The target was an archaeal methyltransferase domain-containing protein.

Target sequence: MISKMHIEASDKILDMGAGTGRNVLLMLEYLEKGEVIGLEVGAEMKTQFGENASQYDNLTFRVLRIEQELPFEGAIDKVFISFTLHGFKQKDRINIIENAHRALKTGGKFFILDYNEFDLSKKPAFVGLYLV

Starting minibinder: MSEKRFDLNLLELAVRVWAELARRESEEASRKRGAKKHRARVEVYRDDDGNLFIILEKPPPGDVEIIVEEQ

Co-folded model of the target and the binder:
Amino acid sequence: MISKMHIEASDKILDMGAGTGRNVLLMLEYLEKGEVIGLEVGAEMKTQFGENASQYDNLTFRVLRIEQELPFEGAIDKVFISFTLHGFKQKDRINIIENAHRALKTGGKFFILDYNEFDLSKKPAFVGLYLV
Amino acid sequence: MSEKRFDLNLLELAVRVWAELARRESEEASRKRGAKKHRARVEVYRDDDGNLFIILEKPPPGDVEIIVEEQ
Repeated sequence: MISKMHIEASDKILDMGAGTGRNVLLMLEYLEKGEVIGLEVGAEMKTQFGENASQYDNLTFRVLRIEQELPFEGAIDKVFISFTLHGFKQKDRINIIENAHRALKTGGKFFILDYNEFDLSKKPAFVGLYLV
Repeated sequence: MSEKRFDLNLLELAVRVWAELARRESEEASRKRGAKKHRARVEVYRDDDGNLFIILEKPPPGDVEIIVEEQ
């Protein structure tokens, strides 16, 4: 899964809802000059992750709500979000996607990993049209 | 029964938002006749557990065509 991101050693990565920290540690294995900025809303980052996070010069955690206005514009190579969007209402999901788009450099990529249960209404007009 | 919203699925939502933002940037940047179109890819994977992995590329400003490809 992370290997499909094709992370470059100099990438600047924004992880929206870094919660488990597992993906952040995997991303850091690909980086040399690049960095990861992990976003969370609470102190959960200190429990499982804080010790390992403090060992990395290129890892920053910021306490920010990803559905609110974020201080990133045209500066990020790759934005990643995993198993987080399903917990938001549709309007907040729209805001999060807009924040990712705004944060990215031109040519940058937004990566979404989430449960397939979002696909309960198989609307052929969109998915069938594009996936033929 | 929990309250049910008539939500677009994740792929449909992401593609619609992405396309709308690209369109707005194109309109603000310039409306030059003869400008080259840019393609923005949306790649879709399923992992071994059946989860969706969606990759959206941010296109340069200008006329943009969104292309969705399942991998």

All structures and binding effects here were computed rather than measured, and could be mistaken.

The first variant carried L13V and L21F in the binder's helix, where L13 had rested against target R93, I94 and I97, and L21 against E98 and H101. It was predicted to be a weaker binder than the start, which remained the running best. V13 touched target Q90 and I97, and F21 only H101. Valine may have been too short to cover the target helix as leucine had, though its effect was not isolated.

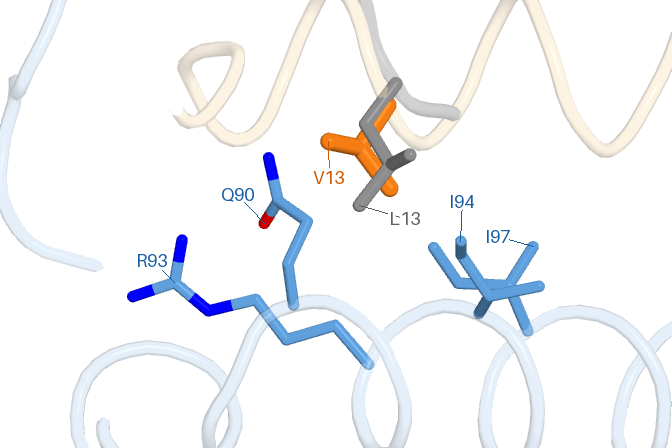
L13V, with the old side chain gray, the new one orange and target Q90, R93, I94 and I97 blue. Each close-up shows one of several predicted models, with close polar atoms joined by dashes; the text follows the consensus of the predictions, so the two can differ.

E57R and E70R reversed two charges on the binder's strands. E57 had touched target G107, while E70 had no lasting partner. Predicted binding was essentially unchanged. R57 additionally reached target K109, but a fellow positive residue presumably offered little attraction.

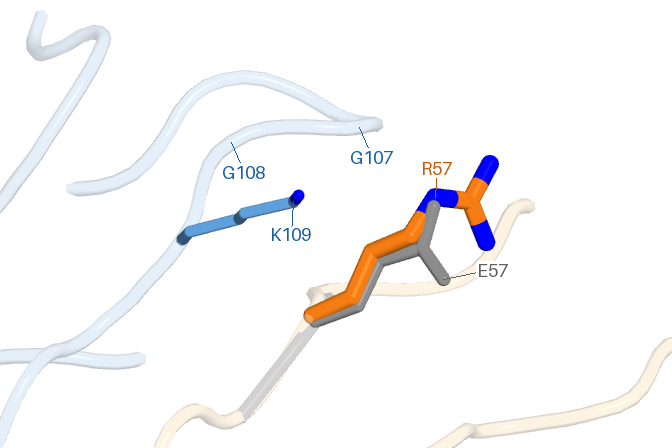
E57R beside target G107, G108 and K109.

A14M replaced a helix alanine that had grazed target I97 and I112, and I55W a strand residue lying against K109 and F111. The prediction was a poorer binder. M14 engaged target I97, F110 and I112, while W55 kept only F111. Tryptophan may have been too bulky for this stretch of strand, although methionine could have contributed.

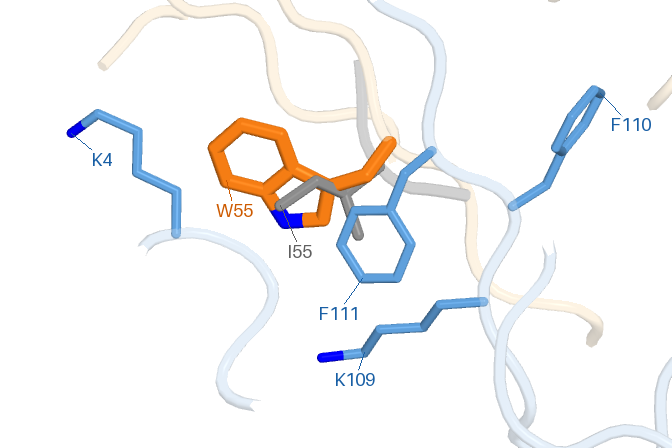
I55W near target K109, F110 and F111.

A22M altered a helix position without a steady partner, and F53H a strand residue nestled among target M1, K4, F111, I112 and L113. With both installed, the binder was modelled as equivalent. M22 brushed target H101 and V132, and H53 retained M1 and L113. The phenylalanine's wider reach was apparently dispensable.

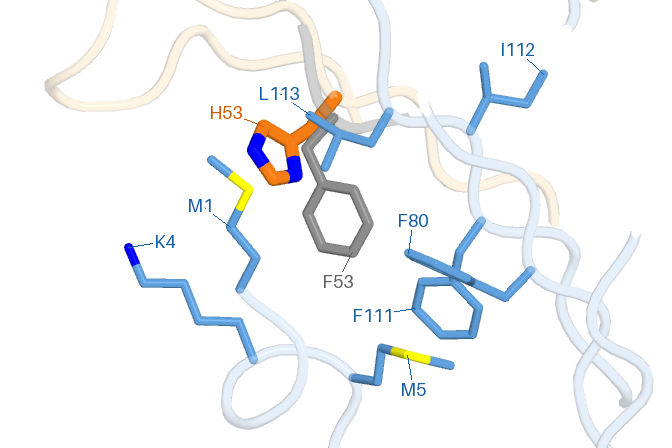
F53H among target M1, K4, F111, I112 and L113.

R46K and I55V were conservative strand mutations. R46 had skimmed target N116 and D119, and I55 had lain against K109 and F111. This variant was computed to bind about as well as the running best. K46 still grazed target N116, and V55 kept both partners, suggesting that a smaller branched side chain sufficed.

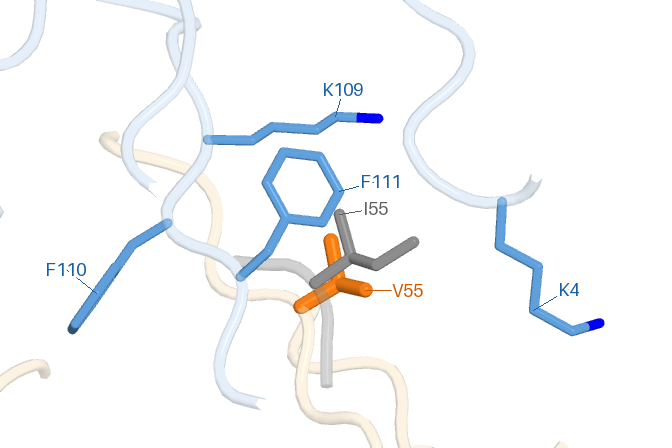
I55V beside target K109 and F111.

In the helix, N9V replaced a residue just touching target F118, and W18H one seated against I97, H101, L104 and F110. Predicted binding was reduced. H18 merely brushed target H101, V9 grazed Q90 and R93, and the binder shifted, losing the backbone hydrogen bond from its L8 to target Q90. That rearrangement may have been the cost, but neither mutation could be blamed alone.

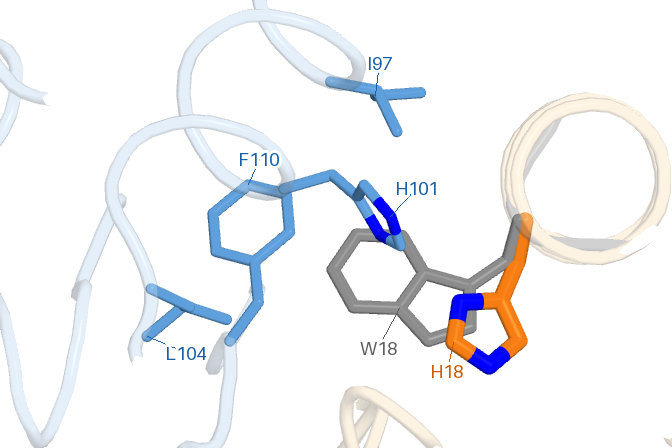
W18H facing target I97, H101, L104 and F110.

L13Q and A22D made two helix positions polar. L13 had covered target R93, I94 and I97, while A22 had been free. The model indicated a poorer binder. Q13 hydrogen-bonded to the backbone of target Q90, and D22 to H101, but position 13 lost both isoleucines. As with valine there, lost hydrophobic contact was a plausible cause. New hydrogen bonds often repay little, because polar groups must give up water to form them.

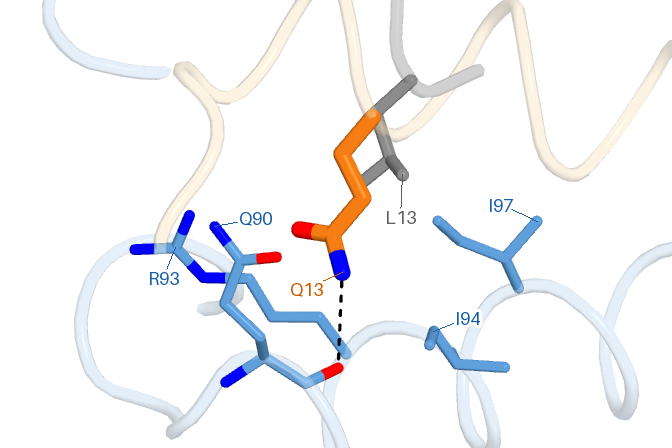
L13Q beside target Q90, R93, I94 and I97.

W18F shrank the ring facing target I97, H101, L104 and F110, and Y45D replaced a strand tyrosine leaning on target K4. Together they gave an equivalent binder in the prediction. F18 kept the same partners, so a smaller aromatic seemed adequate. D45 formed a salt bridge with target K4, perhaps just trading one modest interaction for another.

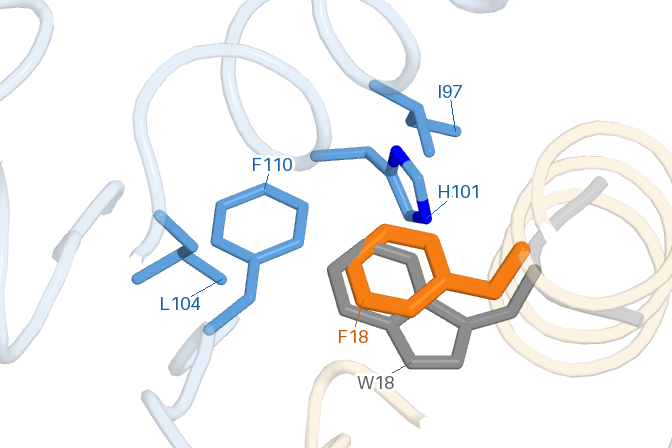
W18F facing target I97, H101, L104 and F110.

L10F and E12A lay early in the helix, where L10 had contacted target I112 and F118, and E12 nothing consistently. The variant was predicted to be little different from the running best. F10 instead met target L85, H86, R93 and D114, while A12 stayed free. The ring seemed to exchange one patch for another without net benefit.

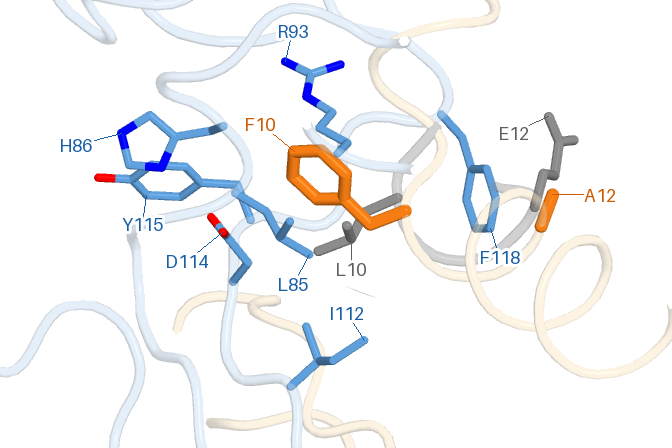
L10F and E12A with target L85, H86, R93, I112, D114 and F118.

W18Q removed the ring from target I97, H101, L104 and F110, and E70A changed an unengaged strand position. Computed binding stayed about level. Q18 only grazed target H101, while binder L11, E25 and V44 picked up target F126, H101 and L120, respectively, possibly compensating. Losing the tryptophan's contacts therefore seemed insufficient to explain the earlier W18H variant.

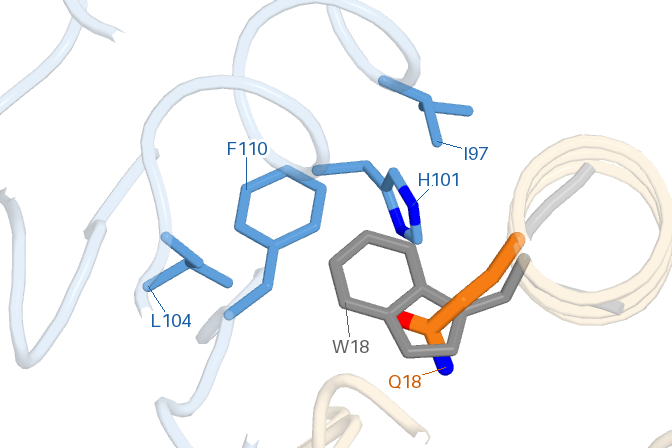
W18Q near target I97, H101, L104 and F110.

D7N changed a loop residue resting on target Q90, and A14I enlarged the helix alanine near I97 and I112. The pair was predicted to be on par with the running best. I14 reached target L85, I97 and I112, but N7 loosened from Q90 and binder L13 lost target I97, so gains and losses may have cancelled.

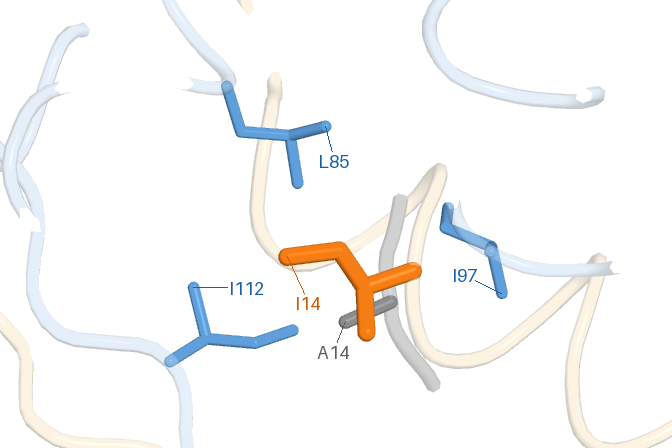
A14I among target L85, I97 and I112.

R5Q in a loop and E43A in a strand replaced residues with no persistent target contact. With these installed, the binder was expected to be equivalent. Neither new residue engaged the target, which probably explained the result.

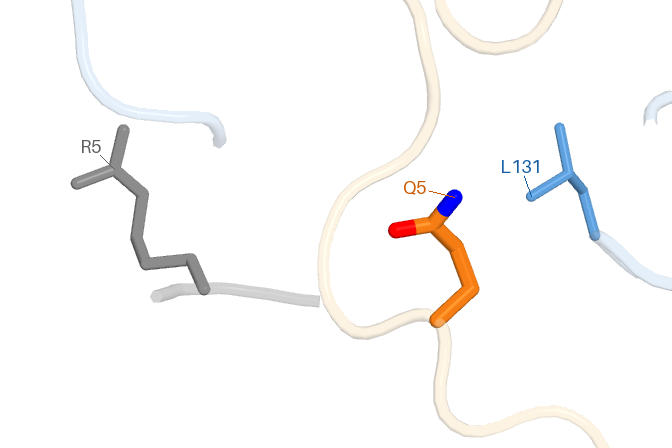
R5Q, with the old binder laid onto the new pose and target L131 drawn.

N51D and F53T altered the strand paired with the target's own. N51 had touched target F83, and F53 had spanned M1, K4 and F111 through L113. This variant was modelled as binding much like the running best. D51 kept target F83, while T53 only skimmed I112 and L113. New contacts from binder L11 to target F126 and binder L52 to target L120 may have offset the loss.

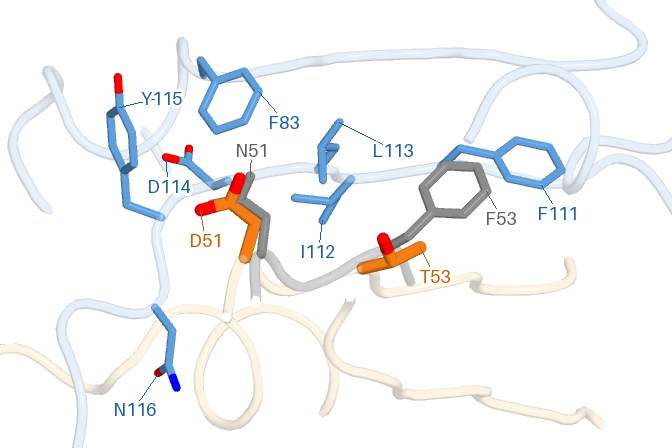
F53T and N51D with target F83, F111, I112 and L113.

L52V came with E70D at the unengaged strand position. L52 had touched target N116 and shared a backbone hydrogen bond with D114. Predicted binding was about the same. Although the pose shifted, V52 kept both interactions, D70 stayed free, and binder G50 gained a backbone bond to target N116. Strand pairing uses main-chain atoms, which likely explained the tolerance.

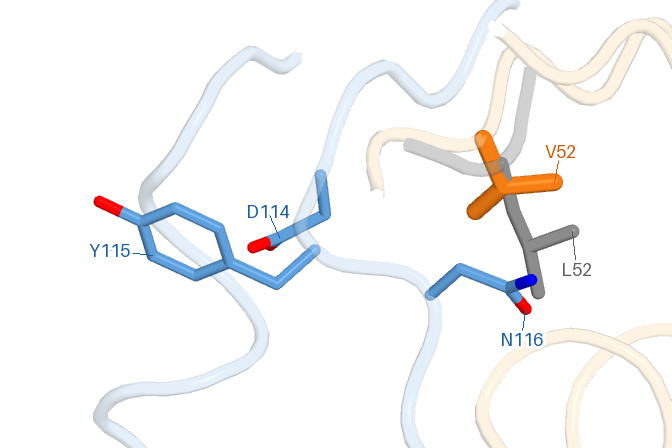
L52V alongside target D114, Y115 and N116.

R5N changed the free loop arginine, and F53L the ring among target M1, K4 and F111 through L113. The model put this level with the running best. N5 found no partner, and L53 held target M1, K4 and L113, again suggesting that no ring was required.

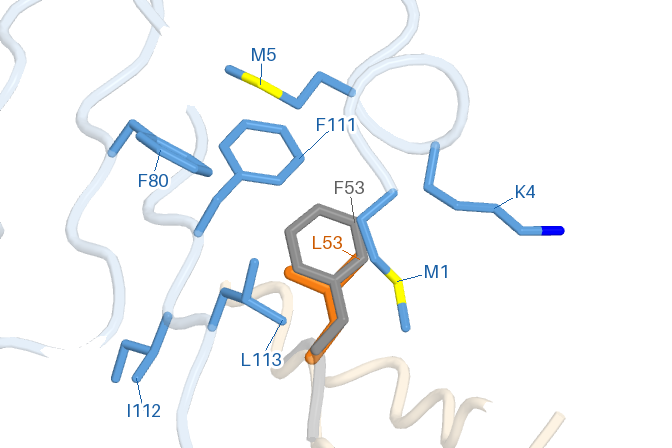
F53L among target M1, K4, F111, I112 and L113.

V17A trimmed a helix residue touching target I94 and I97, and R46V replaced the strand arginine grazing N116 and D119. The resulting binder was computed to be equivalent. A17 kept only target I97, while V46 met L120 and binder L11 met target F126, possibly making up the lost hydrophobic contact.

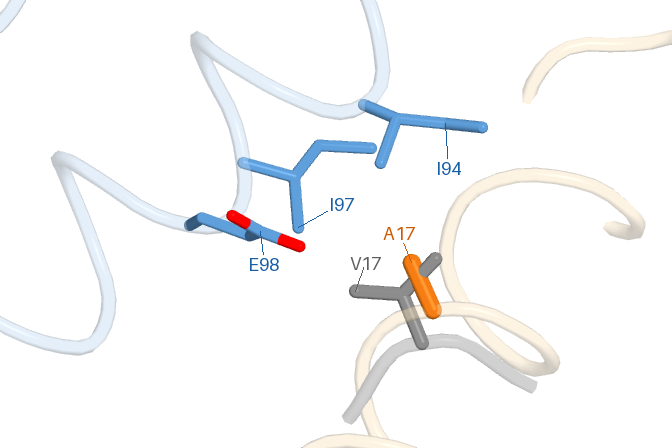
V17A facing target I94, I97 and E98.

R46V was then paired with F53L, altering the light contact with target N116 and D119 and the broad one around M1, K4 and L113. This variant was predicted to bind no differently to speak of. V46 only brushed target N116, and L53 kept M1, K4 and L113. Both positions appeared permissive, and with no mutation carried forward, the start was still the running best.

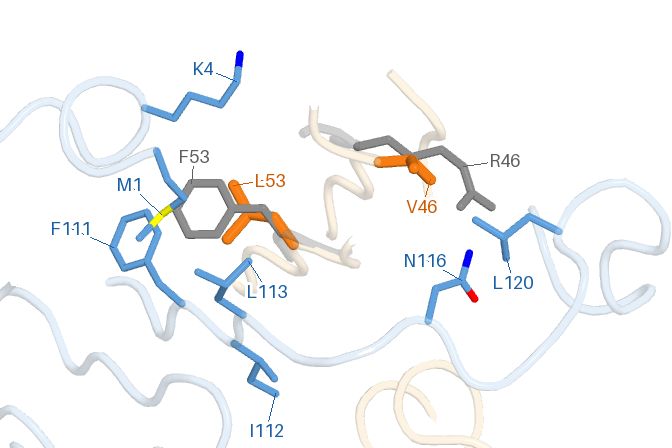
F53L and R46V with target M1, K4, L113, N116 and L120.

A14L and E25Y enlarged two helix residues. A14 had only just reached target I97 and I112, and E25 had brushed H101. Predicted binding improved, and both mutations entered the running best. L14 settled against target I97 and I112, while Y25 lay against H101 and hydrogen-bonded to T106. Binder L21 also gained target I97. Firming up marginal contacts plausibly helped, and unlike in the A14I variant, binder L13 kept its hold on I97. Neither mutation was tested alone.

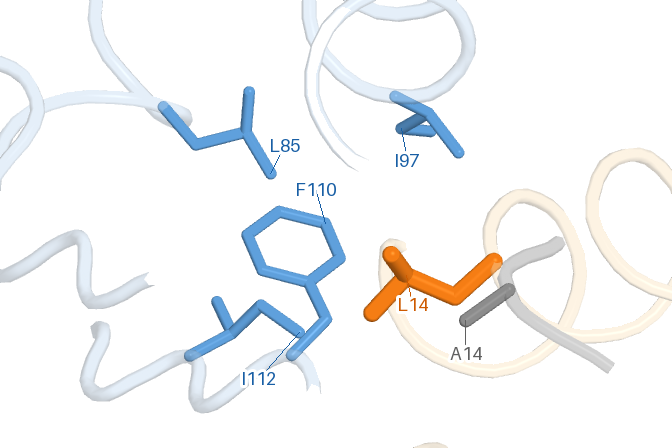
A14L among target L85, I97, F110 and I112.

On that background, N9P replaced the residue at the helix's start, now resting on target F118, and A22I an alanine now grazing H101. The prediction was a better binder, and both were kept. P9 only brushed target E117, I22 still just grazed H101, and binder E57 lost target G107, so the contacts did not explain the gain. Proline might have steadied the beginning of the helix.

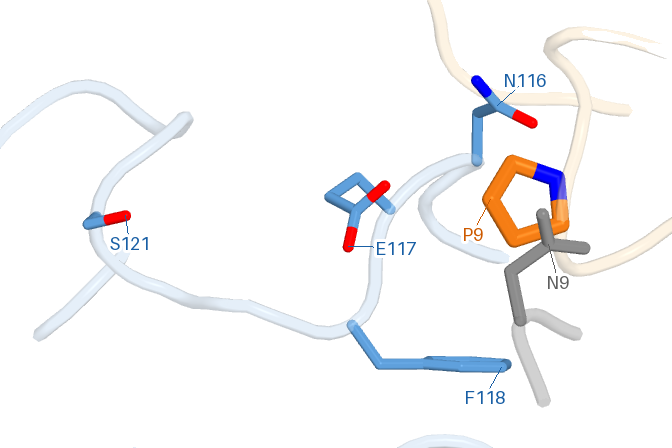
N9P near target N116, E117, F118 and S121.

The best design overall carried N9P, A14L, A22I and E25Y. It was predicted to bind better than the start, with a confidently modelled interface.

Final sequence: MSEKRFDLPLLELLVRVWAELIRRYSEEASRKRGAKKHRARVEVYRDDDGNLFIILEKPPPGDVEIIVEEQ

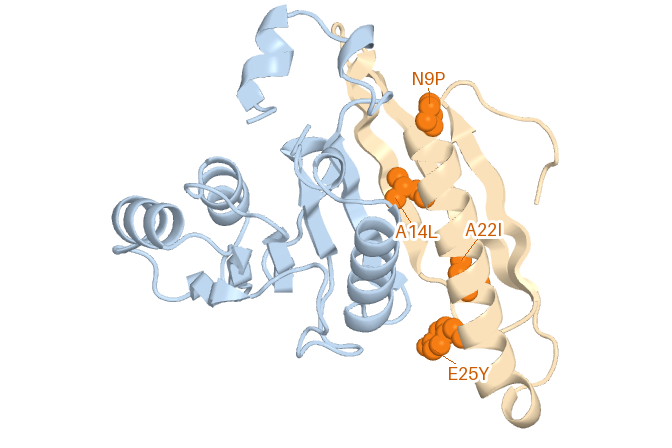
The final complex, with the target pale blue, the binder pale orange and side chains differing from the start as orange spheres.

Overall, the predictions favored a binder that paired a strand with the target and laid a hydrophobic helix face beside it. Binder L52, I54, L56 and K58 made backbone hydrogen bonds with target D114, I112, F110 and G107/G108, respectively. Side chains at binder positions 52, 53 and 57 were forgiving, and isoleucine or valine suited 55.

On the helix, the favored arrangement put leucines at 13, 14 and 21, with V17 and W18, around target I97. Phenylalanine preserved the contacts at 18, though a ring was not essential there. Leucine at 14 was favored together with a tyrosine at 25 reaching target H101 and T106, as was proline at 9 with isoleucine at 22. The predictions argued against a shorter or polar residue at 13, A14M with I55W, and N9V with W18H, each warning resting on paired mutations.